The binder covered a surface of putative echinoidin isoform X1, from Aspidochirotida, where a helix, strands and loops brought aromatic and aliphatic side chains together with polar ones. All structures and binding effects described here were predicted by computation, and none was measured.

Target sequence, possibly one domain of the protein: MKLWWLAITCLYLNGLIKAIPLSNEGSLSSRCVPGWTFWGSHCYRFFSNHQMEWFDAERFCNQFGTIYEGAEDQLAHLVSIHSELENMFVRSLWEGVSETIHGHRRNCWIGLNDVRKEGDFVWSDRTTYDYFRWKIQQPNNKGGHQNCVALSDADSGTFMGGSWDDGRCTLVLPFMCKMLPVYIAPPR

Starting minibinder, 66 residues: MKLKAEMRGGRLIFYNEDGSPLIILKASPKMARLSPEEVREIARENSDLDVEEFYDFLYELIKKYS

A model of the two together, with the target as the first chain:
């Protein structure tokens, strides 16, 4: 019941996000800036209409921060994923916001990469690589140049199946950012 | 919505109408050299955007001053 309600709410809001004005309604605006979705203890935004190479996307995410006077700065990064529930949420957000162009959904950059050392996957936000959801037969580093990771359509035989695929870091793709919530205090 | 902004402490801050922070950007060196008047003009020229238009504007702004 609760999972179904959250899924409906997520799809409904994502499907109508363009029509929803920026507002201070309830807990979403009090935990995340407008246009970001609160889940768990973080805020997420899929940038479906802006496409970049992986490193540029990471640098773009890093422009957003949670800053409060006297608090330690925390920057947004390409999304990291640490549980099955987080993966389901991230996929739901990506799939719910994505525009299908010519019957195809664009892959979405996430923070996982082995750029520094082949086979040594790390998140760009430096969180522990403690969970994975690769597509069948992935990662395969096809051609020896696929060091960055994207969401792609899941293996069709499983709803909770793998959806991570390694690709060339120079592919121009939409991307998803993740950051800590911004404390939205009363006027300073 | 009337958009207001200021550069403060190496950050470009956009505000809601009620004065609370709407979004905070870490300013690049190029962005940090914007004058107060330039910042106000950028905000004025980009008022009355819906959420997706606002993020399109942010994308172009960050790209221009990267």
């Amino acid at each position: 019941m609760k999972l179904w309600w959250l899924a409906i709410t997520c799809l409904y809001l994502n499907g109508l996000i363009k029509a929803i004005p920026l507002s201070n309604e309830g807990s979403l605006s009090s935990r995340c800036v407008p246009g970001w979705t609160f889940w768990g203890s973080h805020c997420y935004r899929f940038f479906s209409n802006h496409q970049m190479e992986w490193f540029d996307a990471e640098r773009f995410c890093n422009q957003f921060g949670t800053i409060y006077e006297g608090a330690e700065d925390q920057l947004a990064h390409l999304v990291s994923i640490h549980s099955e529930l987080e993966n389901m949420f991230v996929r739901s957000l990506w799939e719910g916001v994505s525009e299908t162009i010519h019957g195809h959904r664009r892959n979405c950059w996430i923070g996982l990469n082995d750029v520094r050392k082949e086979g040594d996957f790390v998140w760009s936000d430096r969180t522990t690589y403690d969970y994975f959801r690769w597509k069948i037969q992935q990662p395969n580093n096809k051609g020896g140049h696929q060091n960055c990771v994207a969401l792609s359509d899941a293996d069709s035989g499983t709803f909770m199946g793998g959806s991570w695929d390694d690709g060339r870091c120079t592919l121009v793709l939409p991307f998803m950012c993740k950051m800590l919530p911004v404390y939205i205090a009363p006027p300073r | 919505m009337k958009l207001k902004a200021e550069m403060r402490g190496g950050r470009l801050i956009f505000y809601n109408e009620d004065g609370s922070p709407l979004i905070i950007l870490k300013a690049s060196p190029k962005m940090a050299r914007l004058s107060p008047e330039e910042v106000r003009e950028i905000a004025r020229e980009n008022s009355d955007l819906d959420v997706e238009e606002f993020y399109d504007f942010l994308y172009e702004l960050i790209k221009k001053y990267s």

The binder met the target mainly through its third strand and third helix. Each design was made from, and compared with, the best so far, called the reference. Substitutions were always in the binder.

Design 1 combined Tyr55Phe, Asp56Tyr and Ile62Asn in the third helix. Tyr55 had hydrogen-bonded to target Trp36 and the Pro34 backbone while lying against Arg45, Phe47 and Phe64. Asp56 had hydrogen-bonded to target His50, and Ile62 had touched target Phe60 and Gln63. Carrying these substitutions, the modelled complex appeared less stable than the reference. No reliable pose emerged. Phenylalanine lacks tyrosine's hydrogen-bonding hydroxyl, but any of the changes could have contributed.

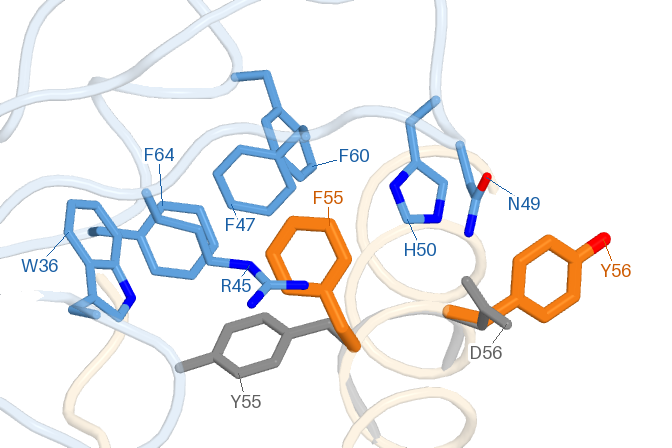
Tyr55Phe and Asp56Tyr overlaid on the reference pose, with old side chains gray, new ones orange, and target residues including Trp36, His50 and Phe64 blue. Each close-up shows one of several predicted models, with close polar atoms joined by dashes; a bond that most other predictions lack is treated as absent in the text.

Design 2 paired Ile23Thr, in the third strand, with Tyr55Ser. Both original residues had rested against target Phe64. The prediction was a regression from the reference. The binder could not be placed with confidence; the smaller, polar side chains probably covered that phenylalanine poorly.

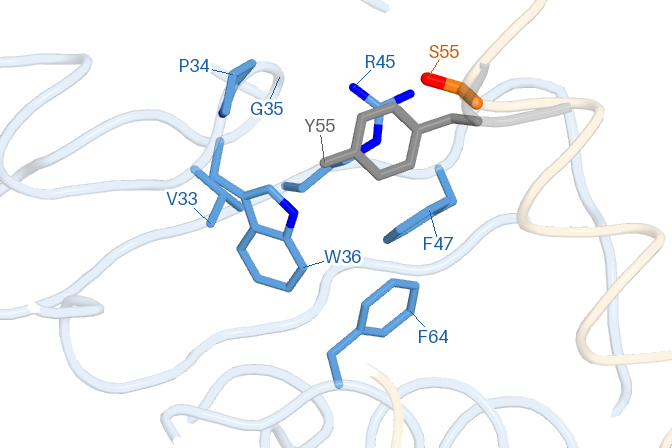
Tyr55Ser overlaid on the reference pose, near target Trp36, Arg45, Phe47 and Phe64.

Design 3 introduced Tyr59Asp and Ile62Leu. In the third helix, Tyr59 had contacted target His50, Met52 and Phe60, sharing Phe60 with binder Ile62. With both in place, the binder was predicted to underperform the reference. Its position was uncertain, though a short, charged aspartate seemed a poor replacement for a ring on this largely nonpolar patch.

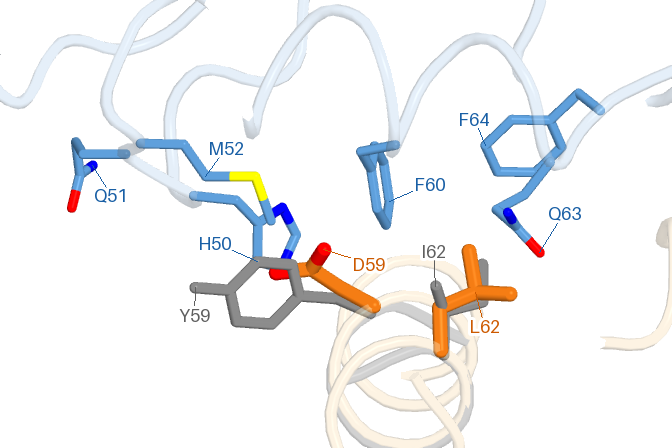
Tyr59Asp and Ile62Leu overlaid on the reference pose, near target His50, Met52, Phe60 and Gln63.

Design 4 carried Glu6Asp and Arg11Trp. Glu6, in the first strand, had made no steady target contact, while Arg11, in the second, had touched target Ile67. The computed effect on binding was strongly favorable, and this became the reference. Trp11 lay against target Gly65, Ile67, Asp73 and Leu75, the pose shifted, and binder Lys26 reached target Gln63. Since Asp6 stayed out of the interface, the broad indole covering a target loop was the likelier cause.

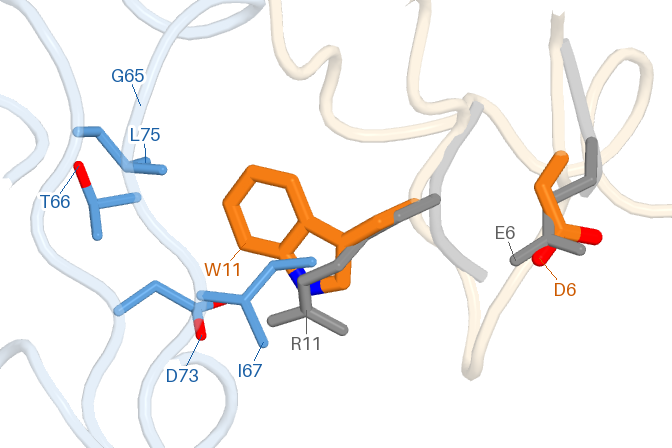
Arg11Trp and Glu6Asp, with target Gly65, Ile67, Asp73 and Leu75.

Design 5 joined Trp11Arg to Ile23Met, replacing the indole on that loop and the isoleucine on target Phe64. Predicted affinity went down. Arg11 kept target Ile67 and formed a salt bridge with Asp73, but lost Gly65 and Leu75. Met23 touched target Val33 and Phe64, and binder Ile24 reached target Ile184. These additions apparently did not make up for the ring.

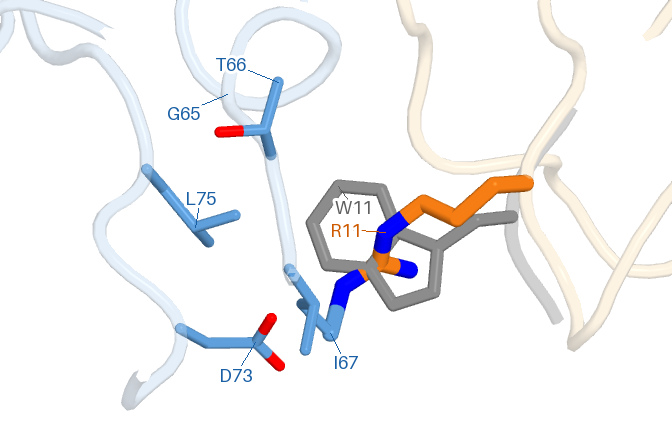
Trp11Arg beside target Gly65, Ile67, Asp73 and Leu75.

Design 6 combined Trp11Arg, at the same target loop, with Asp50Thr, at a binder loop position lacking steady contact. The complex was computed to be less stable than the reference. Arg11 touched only target Ile67, and binder Lys26 left target Gln63. Thr50 made no lasting contact, which again pointed to the missing tryptophan.

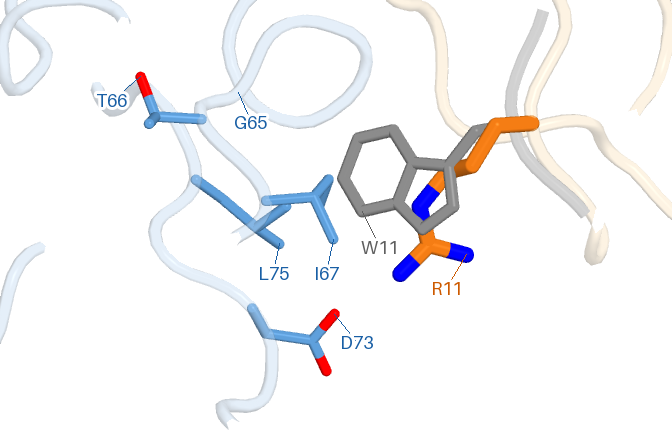
Trp11Arg with target Gly65, Thr66, Ile67, Asp73 and Leu75.

Design 7 introduced Leu22Asn and Glu52Leu. Leu22, in the third strand, had rested on target Pro34, and Glu52, in the third helix, had formed a salt bridge with target Arg45. The prediction was a large regression, with no dependable pose. Each substitution plausibly mismatched its partner, offering an amide to a nonpolar ring and a hydrocarbon to a positive charge.

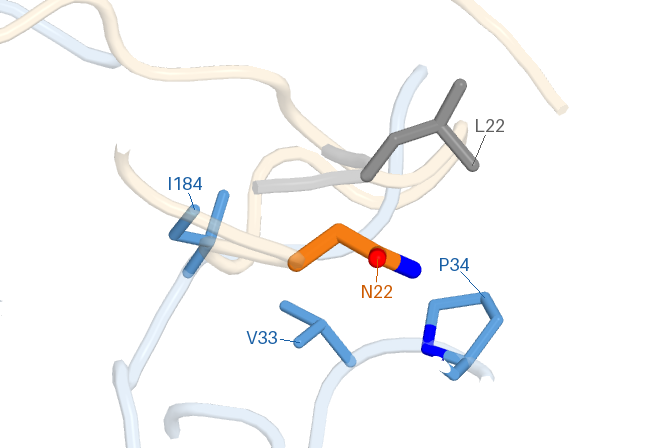
Leu22Asn overlaid on the reference pose, near target Val33, Pro34 and Ile184.

Design 8 carried Asp18Leu, Pro21Trp and Tyr55Gln. Of the loop residues, Asp18 had lacked steady contact and Pro21 had grazed target Val33 and Pro34; Tyr55 had sat among target Trp36, Phe47 and Phe64. With these changes, the binder was expected to fall far short of the reference. Its placement was unresolved. Glutamine could offer hydrogen bonds but probably not the ring's packing, and the bulky Trp21 may also have interfered.

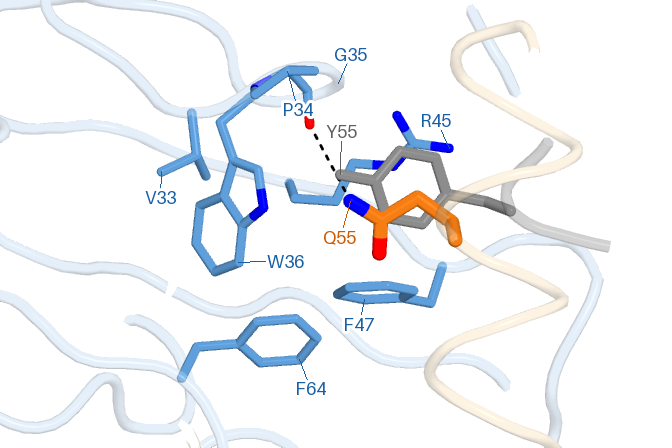
Tyr55Gln with target Pro34, Trp36, Arg45, Phe47 and Phe64.

Design 9 paired Leu3Ile with Ile24Val. Leu3, in the first strand, had no steady target partner. Ile24, in the third, had touched target Ile67 and made a backbone hydrogen bond with Gly65. The predicted effect on binding was favorable, and both were carried forward. The pose shifted, and Val24 kept the Ile67 contact without that hydrogen bond, while Ile3 remained uninvolved. The contacts did not explain the gain.

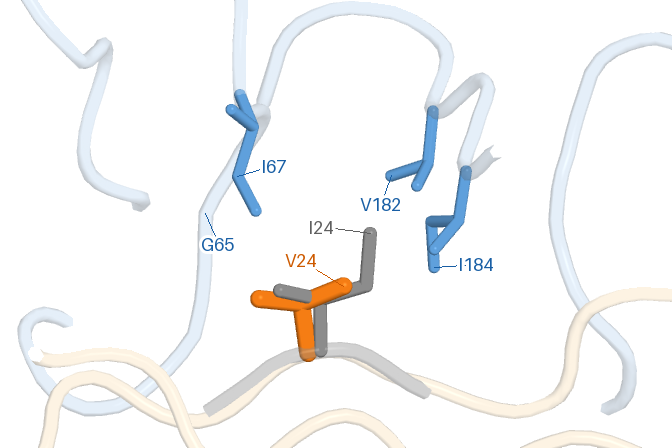
Ile24Val beside target Gly65, Ile67, Val182 and Ile184.

Design 10 combined Val24Pro, Tyr55Trp and Tyr59Phe. Val24 had touched target Ile67, Tyr55 had hydrogen-bonded to target Trp36, and Tyr59 had covered target His50, Met52 and Phe60. Predicted affinity went down sharply. Pro24 added target Val182 and Ile184, Trp55 spread to target Val33 and bonded to the Pro34 backbone instead of Trp36, and Phe59 kept the same partners. Wider contact was not enough: proline, lacking a backbone NH, may have disturbed the strand, or tryptophan may have fitted poorly.

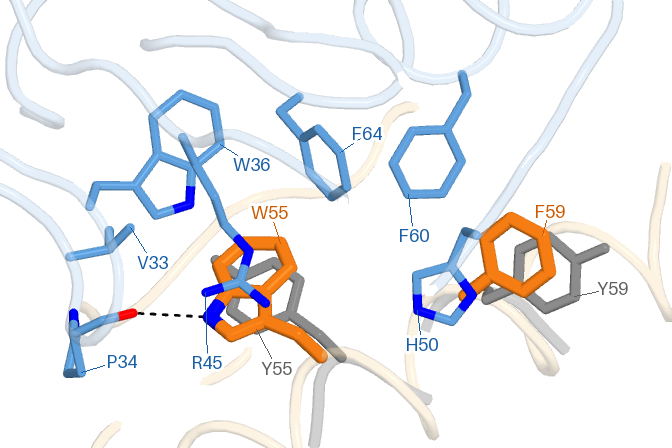
Tyr55Trp and Tyr59Phe with target Pro34, Trp36, His50, Phe60 and Phe64.

Design 11 introduced Tyr55Ser and Ile62Leu. Tyr55 had engaged target Trp36, Arg45, Phe47 and Phe64, and Ile62 target Phe60 and Gln63. Carrying this pair, the modelled complex appeared far less stable than the reference. No trustworthy arrangement was found, as with the earlier serine, which was probably too short to fill the tyrosine's place.

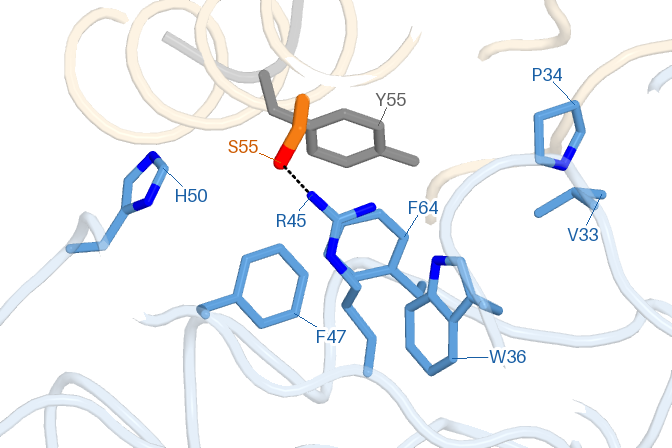
Tyr55Ser with target Trp36, Arg45, Phe47 and Phe64.

Design 12 carried Trp11Arg, Ser47Asn and Lys64Glu. Trp11 had covered its target loop and, in this reference, also hydrogen-bonded to target Asp73. Ser47, in a loop, and Lys64, in the third helix, had made no steady contact. The computed result was a large regression. In a shifted pose, Arg11 touched target Ile67 and paired with Asp73, and binder Tyr55 regained its bond to target Pro34. The other new residues stayed uninvolved, so a salt bridge again seemed a poor trade for the indole.

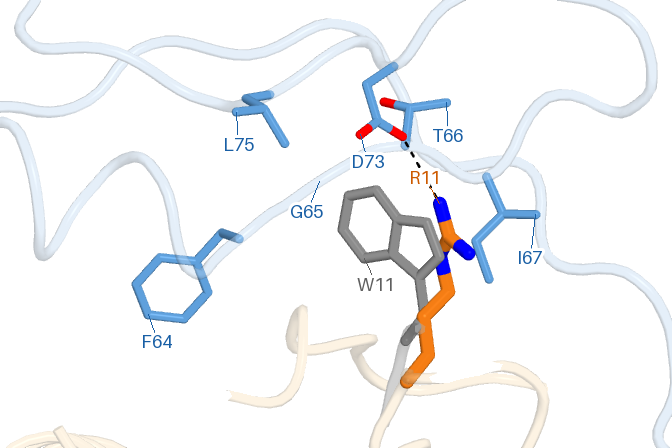
Trp11Arg near target Phe64, Gly65, Ile67, Asp73 and Leu75.

Design 13 combined Gly9Asp in a loop, Asn16Thr in the second strand, and Ile23Met. Only Ile23 had held a steady contact, with target Phe64. With these in place, the binder was predicted to outbind the reference, and it took over that role. Met23 reached target Trp36 and Val182 as well as Phe64, although binder Trp11 lost its hydrogen bond. Asp9 and Thr16 found no steady partners. The longer, flexible methionine was the likeliest contributor, its benefit perhaps masked in design 5 by the loss of Trp11.

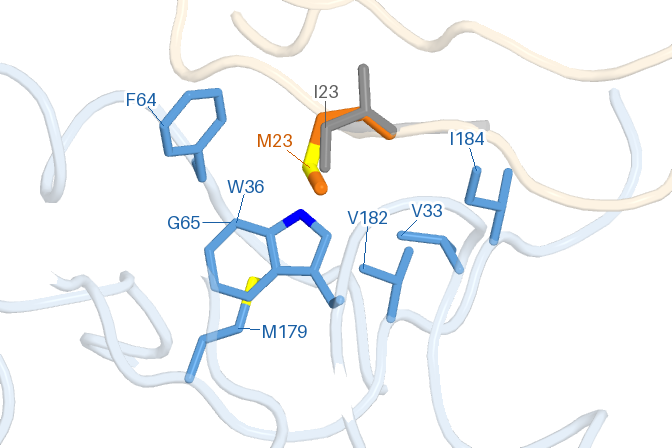
Ile23Met among target Val33, Trp36, Phe64, Met179 and Val182.

Design 14 paired Ile13Val with Ile62Leu. Ile13, in the second strand, had touched target Ile67 and Ile184, and Ile62 target Phe60 and Gln63. The call on predicted binding was unfavorable. Val13 kept only Ile184, binder Lys26 lost its contact with target Leu75, and Leu62 retained its partners. The shorter valine may have left a gap, though leucine's different branching could also have mattered.

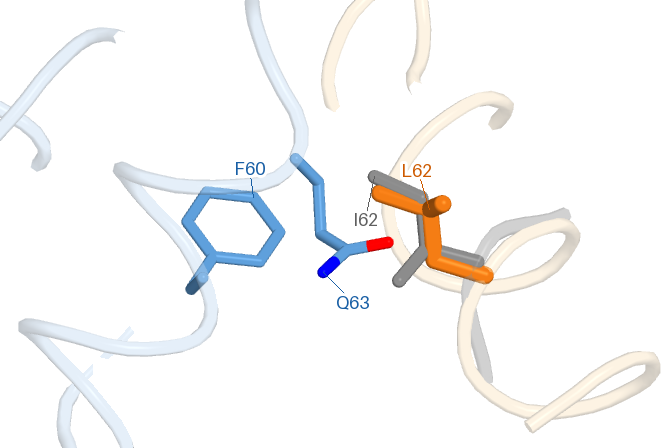
Ile62Leu beside target Phe60 and Gln63.

Design 15 introduced Lys26Arg, Leu58Phe and Ile62Val. Lys26, in the third strand, had made a backbone hydrogen bond with target Gln63 and touched Leu75. In the helix, Leu58 had brushed target Phe64, and Ile62 had met target Phe60 and Gln63. Predicted affinity dropped steeply. Arg26 and Val62 kept their partners, and Phe58 only skimmed target Phe60. Despite some gains elsewhere, binder Ile13 lost target Ile67 and Ile184, and binder Leu22 lost target Pro34, suggesting that the changes had unsettled the strands' packing.

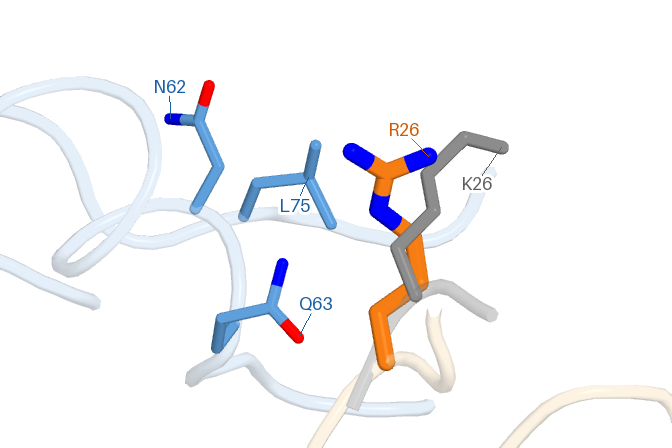
Lys26Arg beside target Asn62, Gln63 and Leu75.

Design 16 carried Ile13Trp, Met23Ile and Tyr59Leu. Ile13 had touched target Ile67 and Ile184; Met23, target Trp36, Phe64 and Val182; and Tyr59, target His50, Met52 and Phe60. The modelled complex appeared far less stable than the reference. Trp13 extended to target Ala185, Pro186 and Pro187, but Ile23 kept only Phe64, Leu59 lost Met52, and binder Val24 lost the backbone bond to target Gly65 that the reference had recovered. New contact at the rim seemingly could not offset losses at the centre.

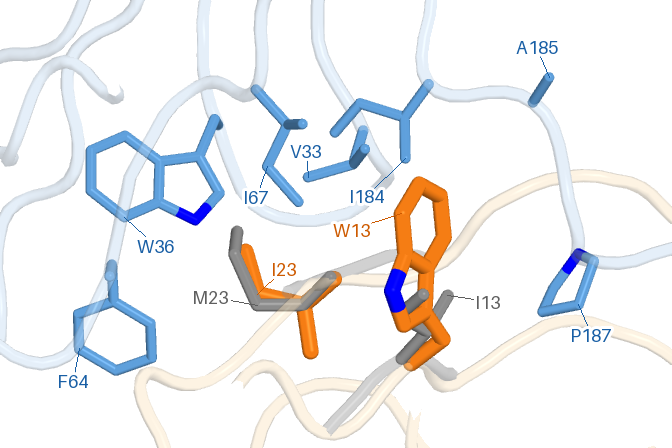
Met23Ile and Ile13Trp with target Trp36, Phe64, Ile67, Ile184 and Pro187.

The best overall was design 13, which had a confidently modelled interface and was predicted to bind far better than the start. It carried Leu3Ile, Glu6Asp, Gly9Asp, Arg11Trp, Asn16Thr, Ile23Met and Ile24Val.

Final sequence: MKIKADMRDGWLIFYTEDGSPLMVLKASPKMARLSPEEVREIARENSDLDVEEFYDFLYELIKKYS

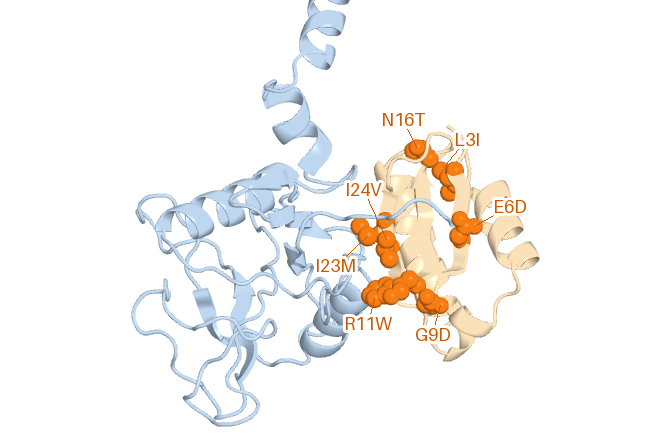
The whole final complex, with the target pale blue, the binder pale orange, and side chains that differ from the start as orange spheres.

The predictions favored nonpolar coverage from the binder's strands: tryptophan at 11 against target Ile67 and Leu75, isoleucine at 13 against Ile67 and Ile184, leucine at 22 on Pro34, and flexible methionine at 23 among Trp36, Phe64 and Val182. Binder Val24 and Lys26 added backbone hydrogen bonds to target Gly65 and Gln63. On the helix, they favored keeping tyrosine at 55, with its ring on target Phe47 and Phe64 and a hydrogen bond to Trp36, and tyrosine at 59 and isoleucine at 62 over target Phe60. The binder's acidic Glu52 and Asp56 complemented target Arg45 and His50.

The predictions disfavored designs that replaced Tyr55, returned arginine to 11, put aspartate or leucine at 59, placed proline at 24, or made 22 polar while removing the charge at 52. Because substitutions always came in groups, each preference remained an inference, best supported for Trp11 and Tyr55.